The target was an acetyltransferase from Enterobacteriaceae.

Target sequence: MKNYLKLNVKEKNIQIADQVIIDETAGEVVIGANTRICHGAVIQGPVVIGANCLIGNYAFIRPGTIISNGVKIGFATEIKNAVIEAEATIGPQCFIADSVVANQAYLGAQVRTSNHRLDEQPVSVRTPEGIIATGCDKLGCYIGQRSRLRG

Starting binder sequence: MIDKIEEKIREIKEEVREEVREESEDGDFEPPDSPEAYEKMDEYSKRLLLKYDLRLLKKFKKLKKEILQ

Backbone model:
């Protein structure tokens, strides 16, 4: 049933490009006003995306994700079961899972959280410049403002 | 209702900040807002920050369940 979504897109100035897949079979996808979803992005609910966001080409937003207002998500970045706080910028080809990205954080290219660990050790955040292991538990990390997370 | 999500996040952060401050030796905990501020923290303050971060993770997991139904 796409009529409900299309009505909300028009009323809220939501721009959804060609080849975007919004899959609500596991839960609702909510998108805020003035948000742009770029070509080839895939969003699998349940997901909430705030207002004034940019979801980059071929980004993959997976279930359990909350993206707050003013967030920018880079090309081909994958986000799963995470909270992205307002005004954060996440660069291209990142993998952010089971974690929280801090308000106004800037993450460069290829920042990657480890997957949920079966050995119950704290997960880690990998960058092209090394591994960052602070602010994490065995399920996820609080990422941002106090770490140098360059791509 | 997206505006309410940001409000809830601010409330959670303030709540956890105060919890950590009450548990601190002199009540002077403030989470850093930059890498430079973090690098200036002593080891005791960094342990408080870890406590703050872990509590935020727990509360944000609860928030996700409430919002995403």
């Amino acid at each position: 049933m796409k009529n409900y979504l299309k009505l909300n897109v028009k009323e809220k100035n939501i721009q959804i490009a060609d080849q975007v897949i919004i899959d609500e079979t596991a839960g609702e996808v909510v998108i805020g006003a003035n948000t742009r979803i770029c070509h080839g992005a895939v969003i699998q609910g349940p997901v909430v995306i705030g207002a004034n966001c940019l979801i980059g080409n071929y980004a993959f937003i997976r279930p359990g994700t909350i993206i707050s207002n003013g967030v920018k998500i880079g090309f081909a970045t994958e986000i799963k079961n995470a909270v992205i706080e307002a005004e954060a910028t996440i660069g291209p080809q990142c993998f952010i899972a089971d974690s929280v990205v801090a308000n106004q954080a800037y993450l460069g290219a290829q920042v990657r959280t480890s997957n949920h660990r079966l050995d119950e050790q704290p997960v880690s955040v990998r960058t092209p410049e090394g591994i960052i292991a602070t602010g994490c538990d065995k399920l996820g990390c609080y990422i941002g403002q106090r770490s140098r997370l360059r791509g | 209702m997206i505006d309410k999500i940001e409000e809830k996040i601010r409330e959670i952060k303030e709540e956890v900040r105060e919890e950590v401050r009450e548990e601190s030796e002199d009540g002077d905990f403030e989470p850093p807002d930059s890498p430079e501020a973090y690098e200036k923290m002593d080891e005791y303050s960094k342990r408080l920050l870890l406590k703050y971060d872990l509590r935020l993770l727990k509360k944000f997991k609860k928030l996700k369940k409430e919002i995403l139904q």

All structures and binding effects reported here were computed rather than measured.

## Variant 1: I2V

Predicted affinity annotation (I2V): no departure from the starting design, which remained the running best. In the binder's first helix, the smaller valine kept isoleucine's contact with target G50 and also reached S68, suggesting that the extra methyl group mattered little.

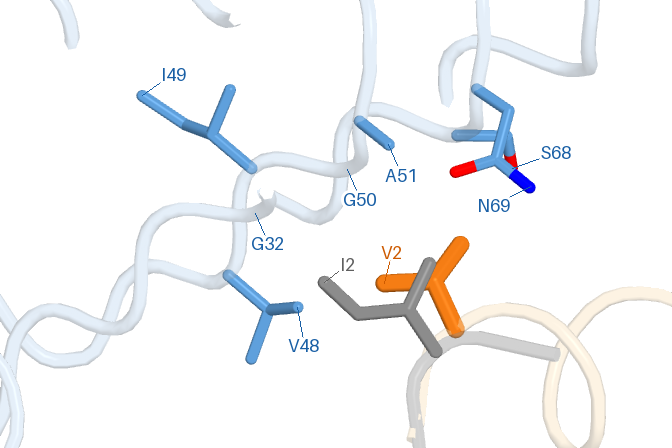
I2V near target G50 and S68, with the old side chain gray, the new one orange and target residues blue. Each close-up shows one of several predicted models, with close polar atoms joined by dashes; the discussion ignores those that don't recur across predictions.

## Variant 2: K61H

There was reason to expect that K61H made binding stronger. In the binder's third helix, lysine had rested against target L139, whereas histidine met target D98 and hydrogen-bonded to its backbone. A compact polar ring may have held this bond more readily than a flexible lysine could. This variant became the running best.

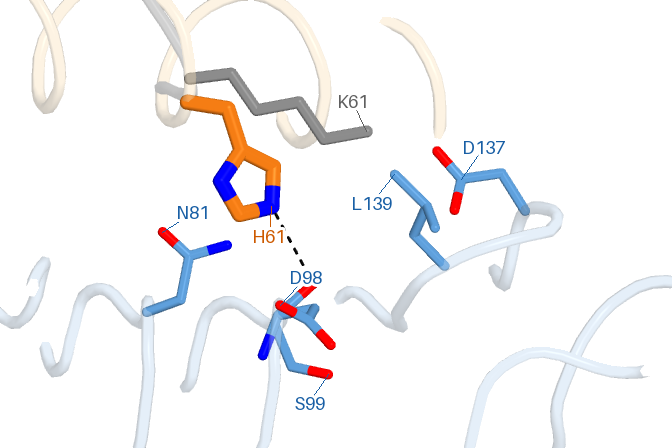
K61H with target D98 and L139.

## Variant 3: E6W

For E6W, the model expected binding to fall sharply. The first-helix glutamate had touched target S68 and hydrogen-bonded to both the side chain and backbone of N69. Tryptophan retained only the S68 contact, and binder I2 also lost its hold on this loop. The bulky ring was probably a poor replacement for a hydrogen-bond acceptor.

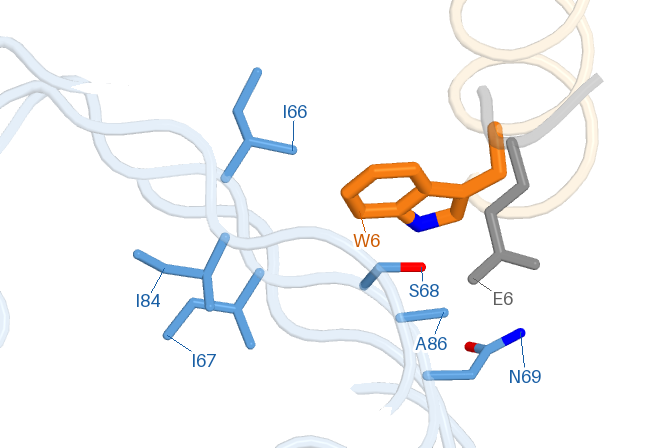
E6W with target S68 and N69.

## Variant 4: L57I

In the L57I variant, predicted recognition of the target was poorer than in the running best. Leucine, in the third helix, had spanned target S99, V100, D137, G140 and C141. Isoleucine touched only C141 and Y142, so branching nearer the backbone may have limited its reach in this design.

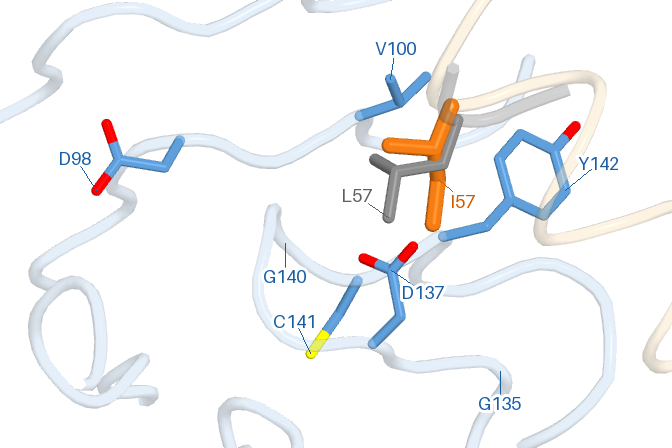
L57I with target V100, D137, G140, C141 and Y142.

## Variant 5: I2K and L54V

Predicted affinity annotation (I2K, L54V): decline from the running best. Binder I2 had contacted target G50, S68 and N69, but lysine only grazed N69. In the third helix, valine kept L54's contact with target D137 but lost C136. Both sites gave up contact, and neither substitution could be blamed alone.

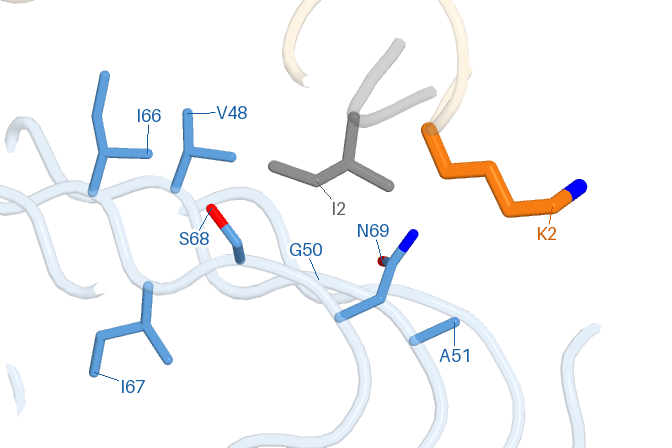
I2K with target G50, S68 and N69.

## Variant 6: L49G

There was reason to expect that L49G made binding much weaker. The third-helix leucine had lain against target R146; with glycine, the complex could not be modelled reliably. Loss of that side chain, destabilization of the helix by glycine, or both could have been responsible.

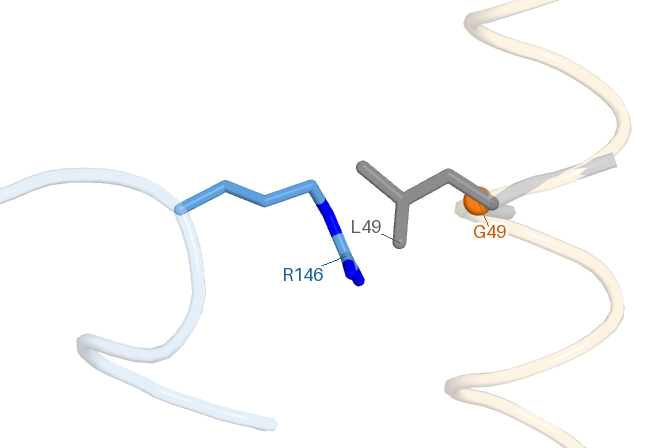
L49G with target R146.

## Variant 7: L56V and K64Q

For L56V with K64Q, the model expected binding to fall. Both sat in the third helix, where valine preserved L56's contact with target Y142. Glutamine still hydrogen-bonded to the target at G64 and N81, but lost lysine's contacts with I66 and A82. Its shorter, uncharged side chain was a plausible cause, though it was not tested alone.

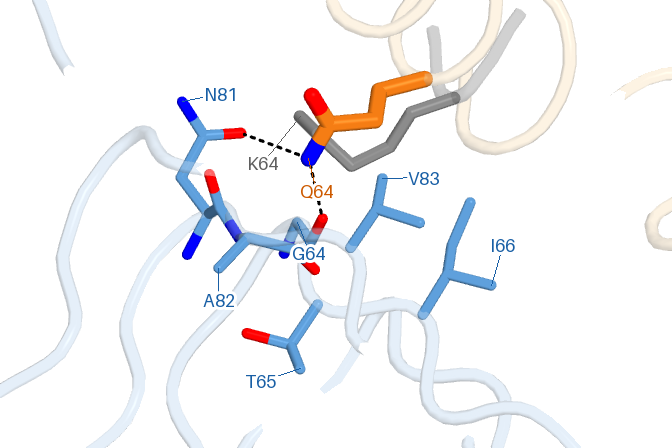
K64Q with target G64, I66, N81, A82 and V83.

## Variant 8: I2S

In the I2S variant, predicted recognition was about equal to that of the running best. Serine exchanged isoleucine's contacts with target G50, S68 and N69 for a hydrogen bond to N69. Together with I2V, this suggested that the position did not require a large hydrophobic residue. The running best was unchanged.

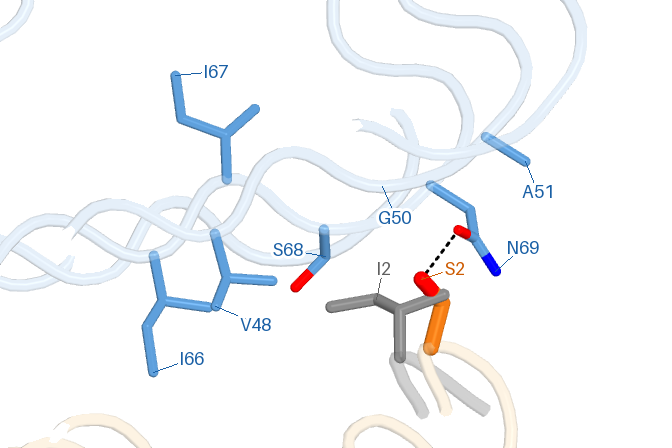
I2S with target G50, S68 and N69.

## Variant 9: L57T

Predicted affinity annotation (L57T): decline from the running best. Threonine lost leucine's contacts with target S99 and D137 and only brushed V100 and the stretch from L139 to Y142. It was probably too short and polar to fill the space.

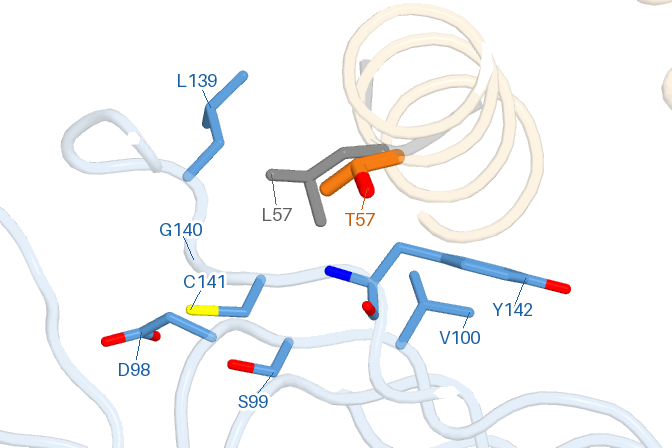
L57T with target S99, V100 and L139 to Y142.

## Variant 10: D53N and L54Y

There was reason to expect that D53N with L54Y made binding much weaker. At position 53 of the third helix, asparagine kept the contact with target Y142 but lost G135 and the salt bridge to R146. Tyrosine kept L54's contact with target D137 but not C136. Binder P32, P35 and Y38 also lost contact with R146. Removing the charge may have loosened this whole region, although the tyrosine could have contributed.

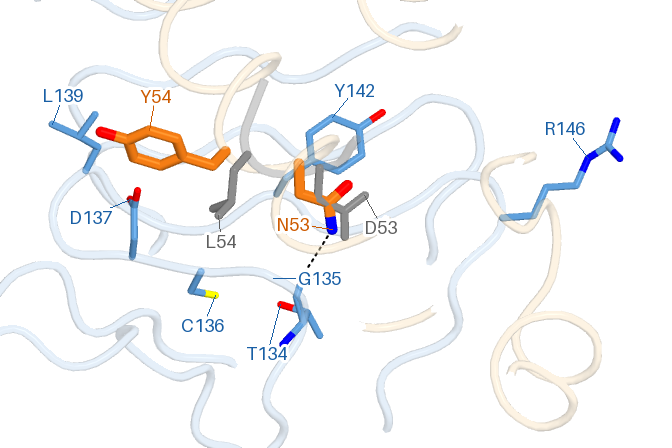
D53N and L54Y with target G135, C136, D137, Y142 and R146.

## Variant 11: K64R and L68F

For K64R with L68F, the model expected binding to rise. Arginine reproduced lysine's contacts, including hydrogen bonds to target N81 and the backbone of target G64. At the end of the third helix, phenylalanine kept leucine's contacts with target P46, G64 and I66 and added V47, V48 and T65. Wider coverage of this largely hydrophobic patch offered an explanation, but the substitutions were not separated. Both were carried forward.

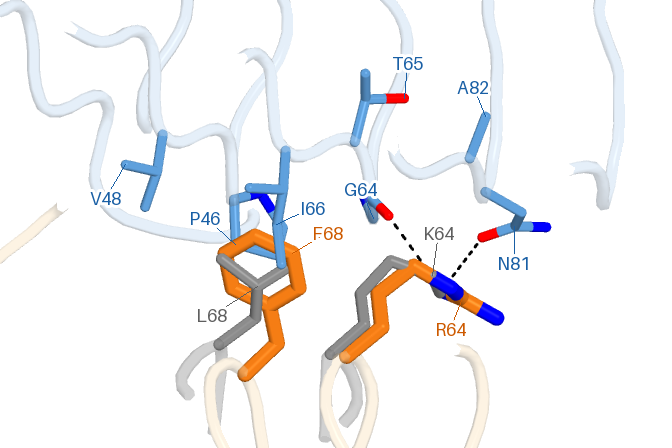
K64R and L68F with target P46, V48, G64, T65, I66 and N81.

## Variant 12: E6A and R64A

In the variant with E6A and R64A, predicted recognition was far poorer than in the running best. Alanine at position 6 made no lasting contact, forfeiting the hydrogen bonds to target N69. Alanine at position 64 lost arginine's hydrogen bonds and only skimmed target G64 and I66. Polar anchors on separate helices disappeared together, leaving their individual contributions unresolved.

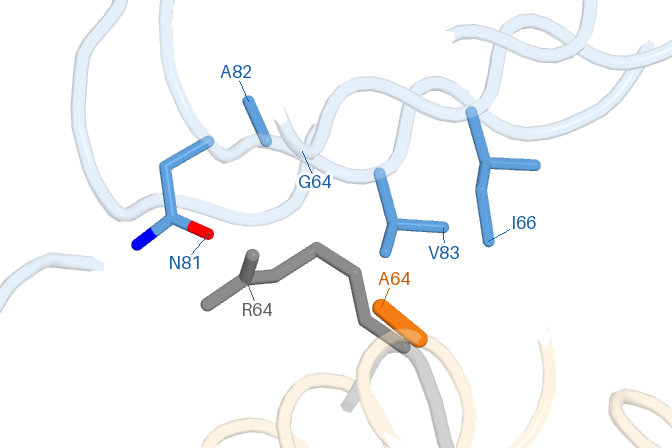
R64A with target G64, I66, N81, A82 and V83.

## Variant 13: D53E

Predicted affinity annotation (D53E): improvement over the running best. Glutamate preserved aspartate's salt bridge to target R146 and contact with Y142, lay against R146 and G135, and gained a hydrogen bond to the G135 backbone. The extra methylene apparently let the same charge reach more partners. This variant became the running best.

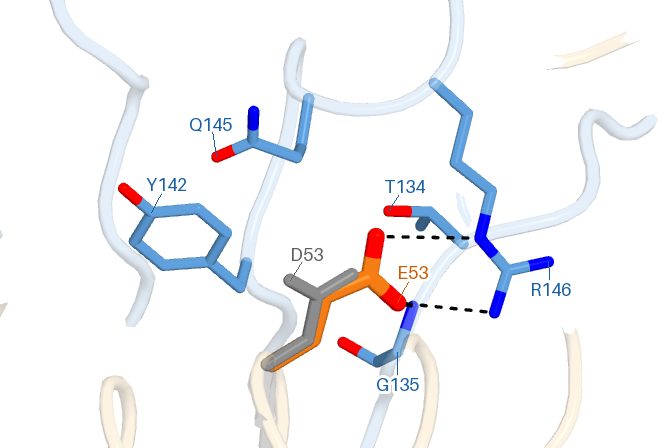
D53E with target G135, Y142 and R146.

## Variant 14: E53L

There was reason to expect that E53L made binding much weaker. Leucine still touched target Y142 but lost the R146 salt bridge and the G135 hydrogen bond. This single substitution supported the inference from variant 10 that the site favored a carboxylate.

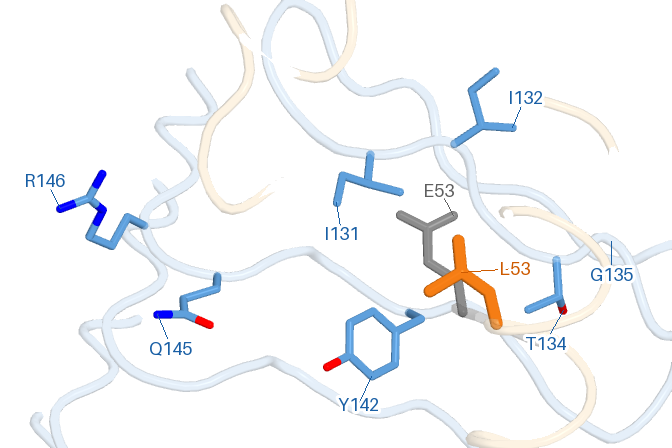
E53L with target G135, Y142 and R146.

## Variant 15: H61K

For H61K, the model expected binding to fall. The restored lysine lost histidine's hydrogen bond to the target D98 backbone and made only glancing contact with D137 and L139. The reversal agreed with variant 2, and histidine was retained.

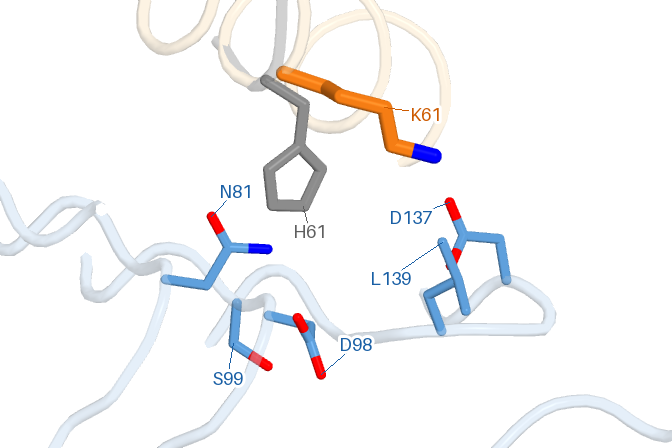
H61K with target D98, D137 and L139.

## Variant 16: K13F

In the K13F variant, predicted recognition was far poorer than in the running best. The first-helix lysine had formed a salt bridge with target E85, whereas phenylalanine lay against target Y142. Binder E6 also came close to E85, so an attraction appeared to have given way to repulsion between like charges.

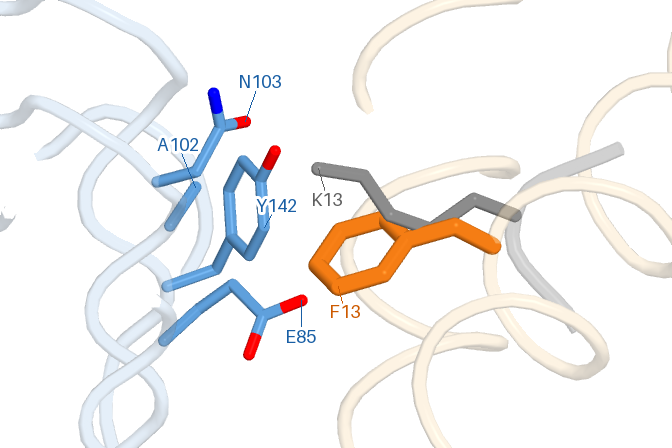
K13F with target E85 and Y142.

## Variant 17: L57I

Predicted affinity annotation (L57I): no appreciable departure from the running best. Isoleucine kept leucine's contacts with target G140 and C141 and traded S99 and D137 for L139 and Y142. It retained more contact than in variant 4, suggesting that its effect depended on the surrounding design. Leucine stayed in the running best.

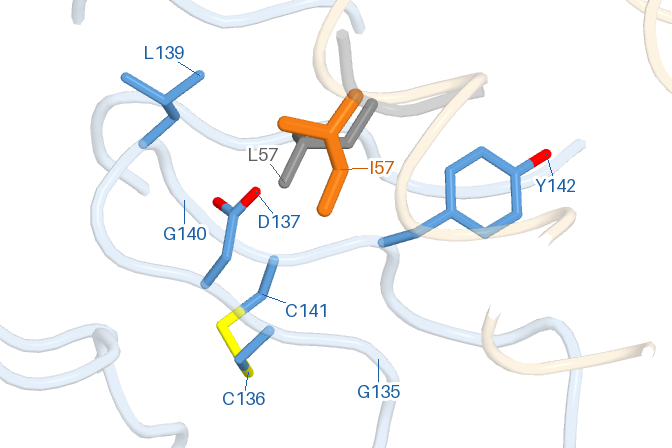
L57I with target D137 and L139 to Y142.

## Final design and target preferences

The best design was variant 13, which carried D53E, K61H, K64R and L68F. It had a confidently modelled interface and was predicted to bind far better than the starting design.

Final binder sequence: MIDKIEEKIREIKEEVREEVREESEDGDFEPPDSPEAYEKMDEYSKRLLLKYELRLLKKFHKLRKEIFQ

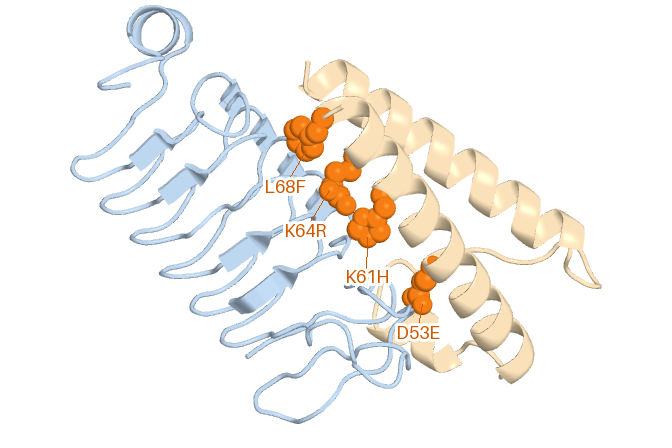
The final complex, with the target pale blue, the binder pale orange and side chains that differ from the start as orange spheres.

The predictions favored polar anchors matched to specific target groups: an acid at binder position 53, preferably glutamate, for target R146 and G135; lysine at 13 for target E85; glutamate at 6 for target N69; and histidine at 61 for the target D98 backbone. Between and beyond these anchors, they favored leucine at 49 against target R146 and leucine at 57 beside target G140 and C141, with isoleucine tolerated at 57 only in the later design. Arginine at 64, bonding to target G64 and N81, and phenylalanine at 68, covering the patch around target V48 and I66, were favored as a pair.

Binder position 2 accepted valine or serine. The predictions weighed against hydrophobic replacements at 6, 13 and 53, glycine at 49, threonine at 57 and lysine at 61. Shortening the side chains at 54, 56 or 64 was also unfavorable, although that evidence came only from paired substitutions.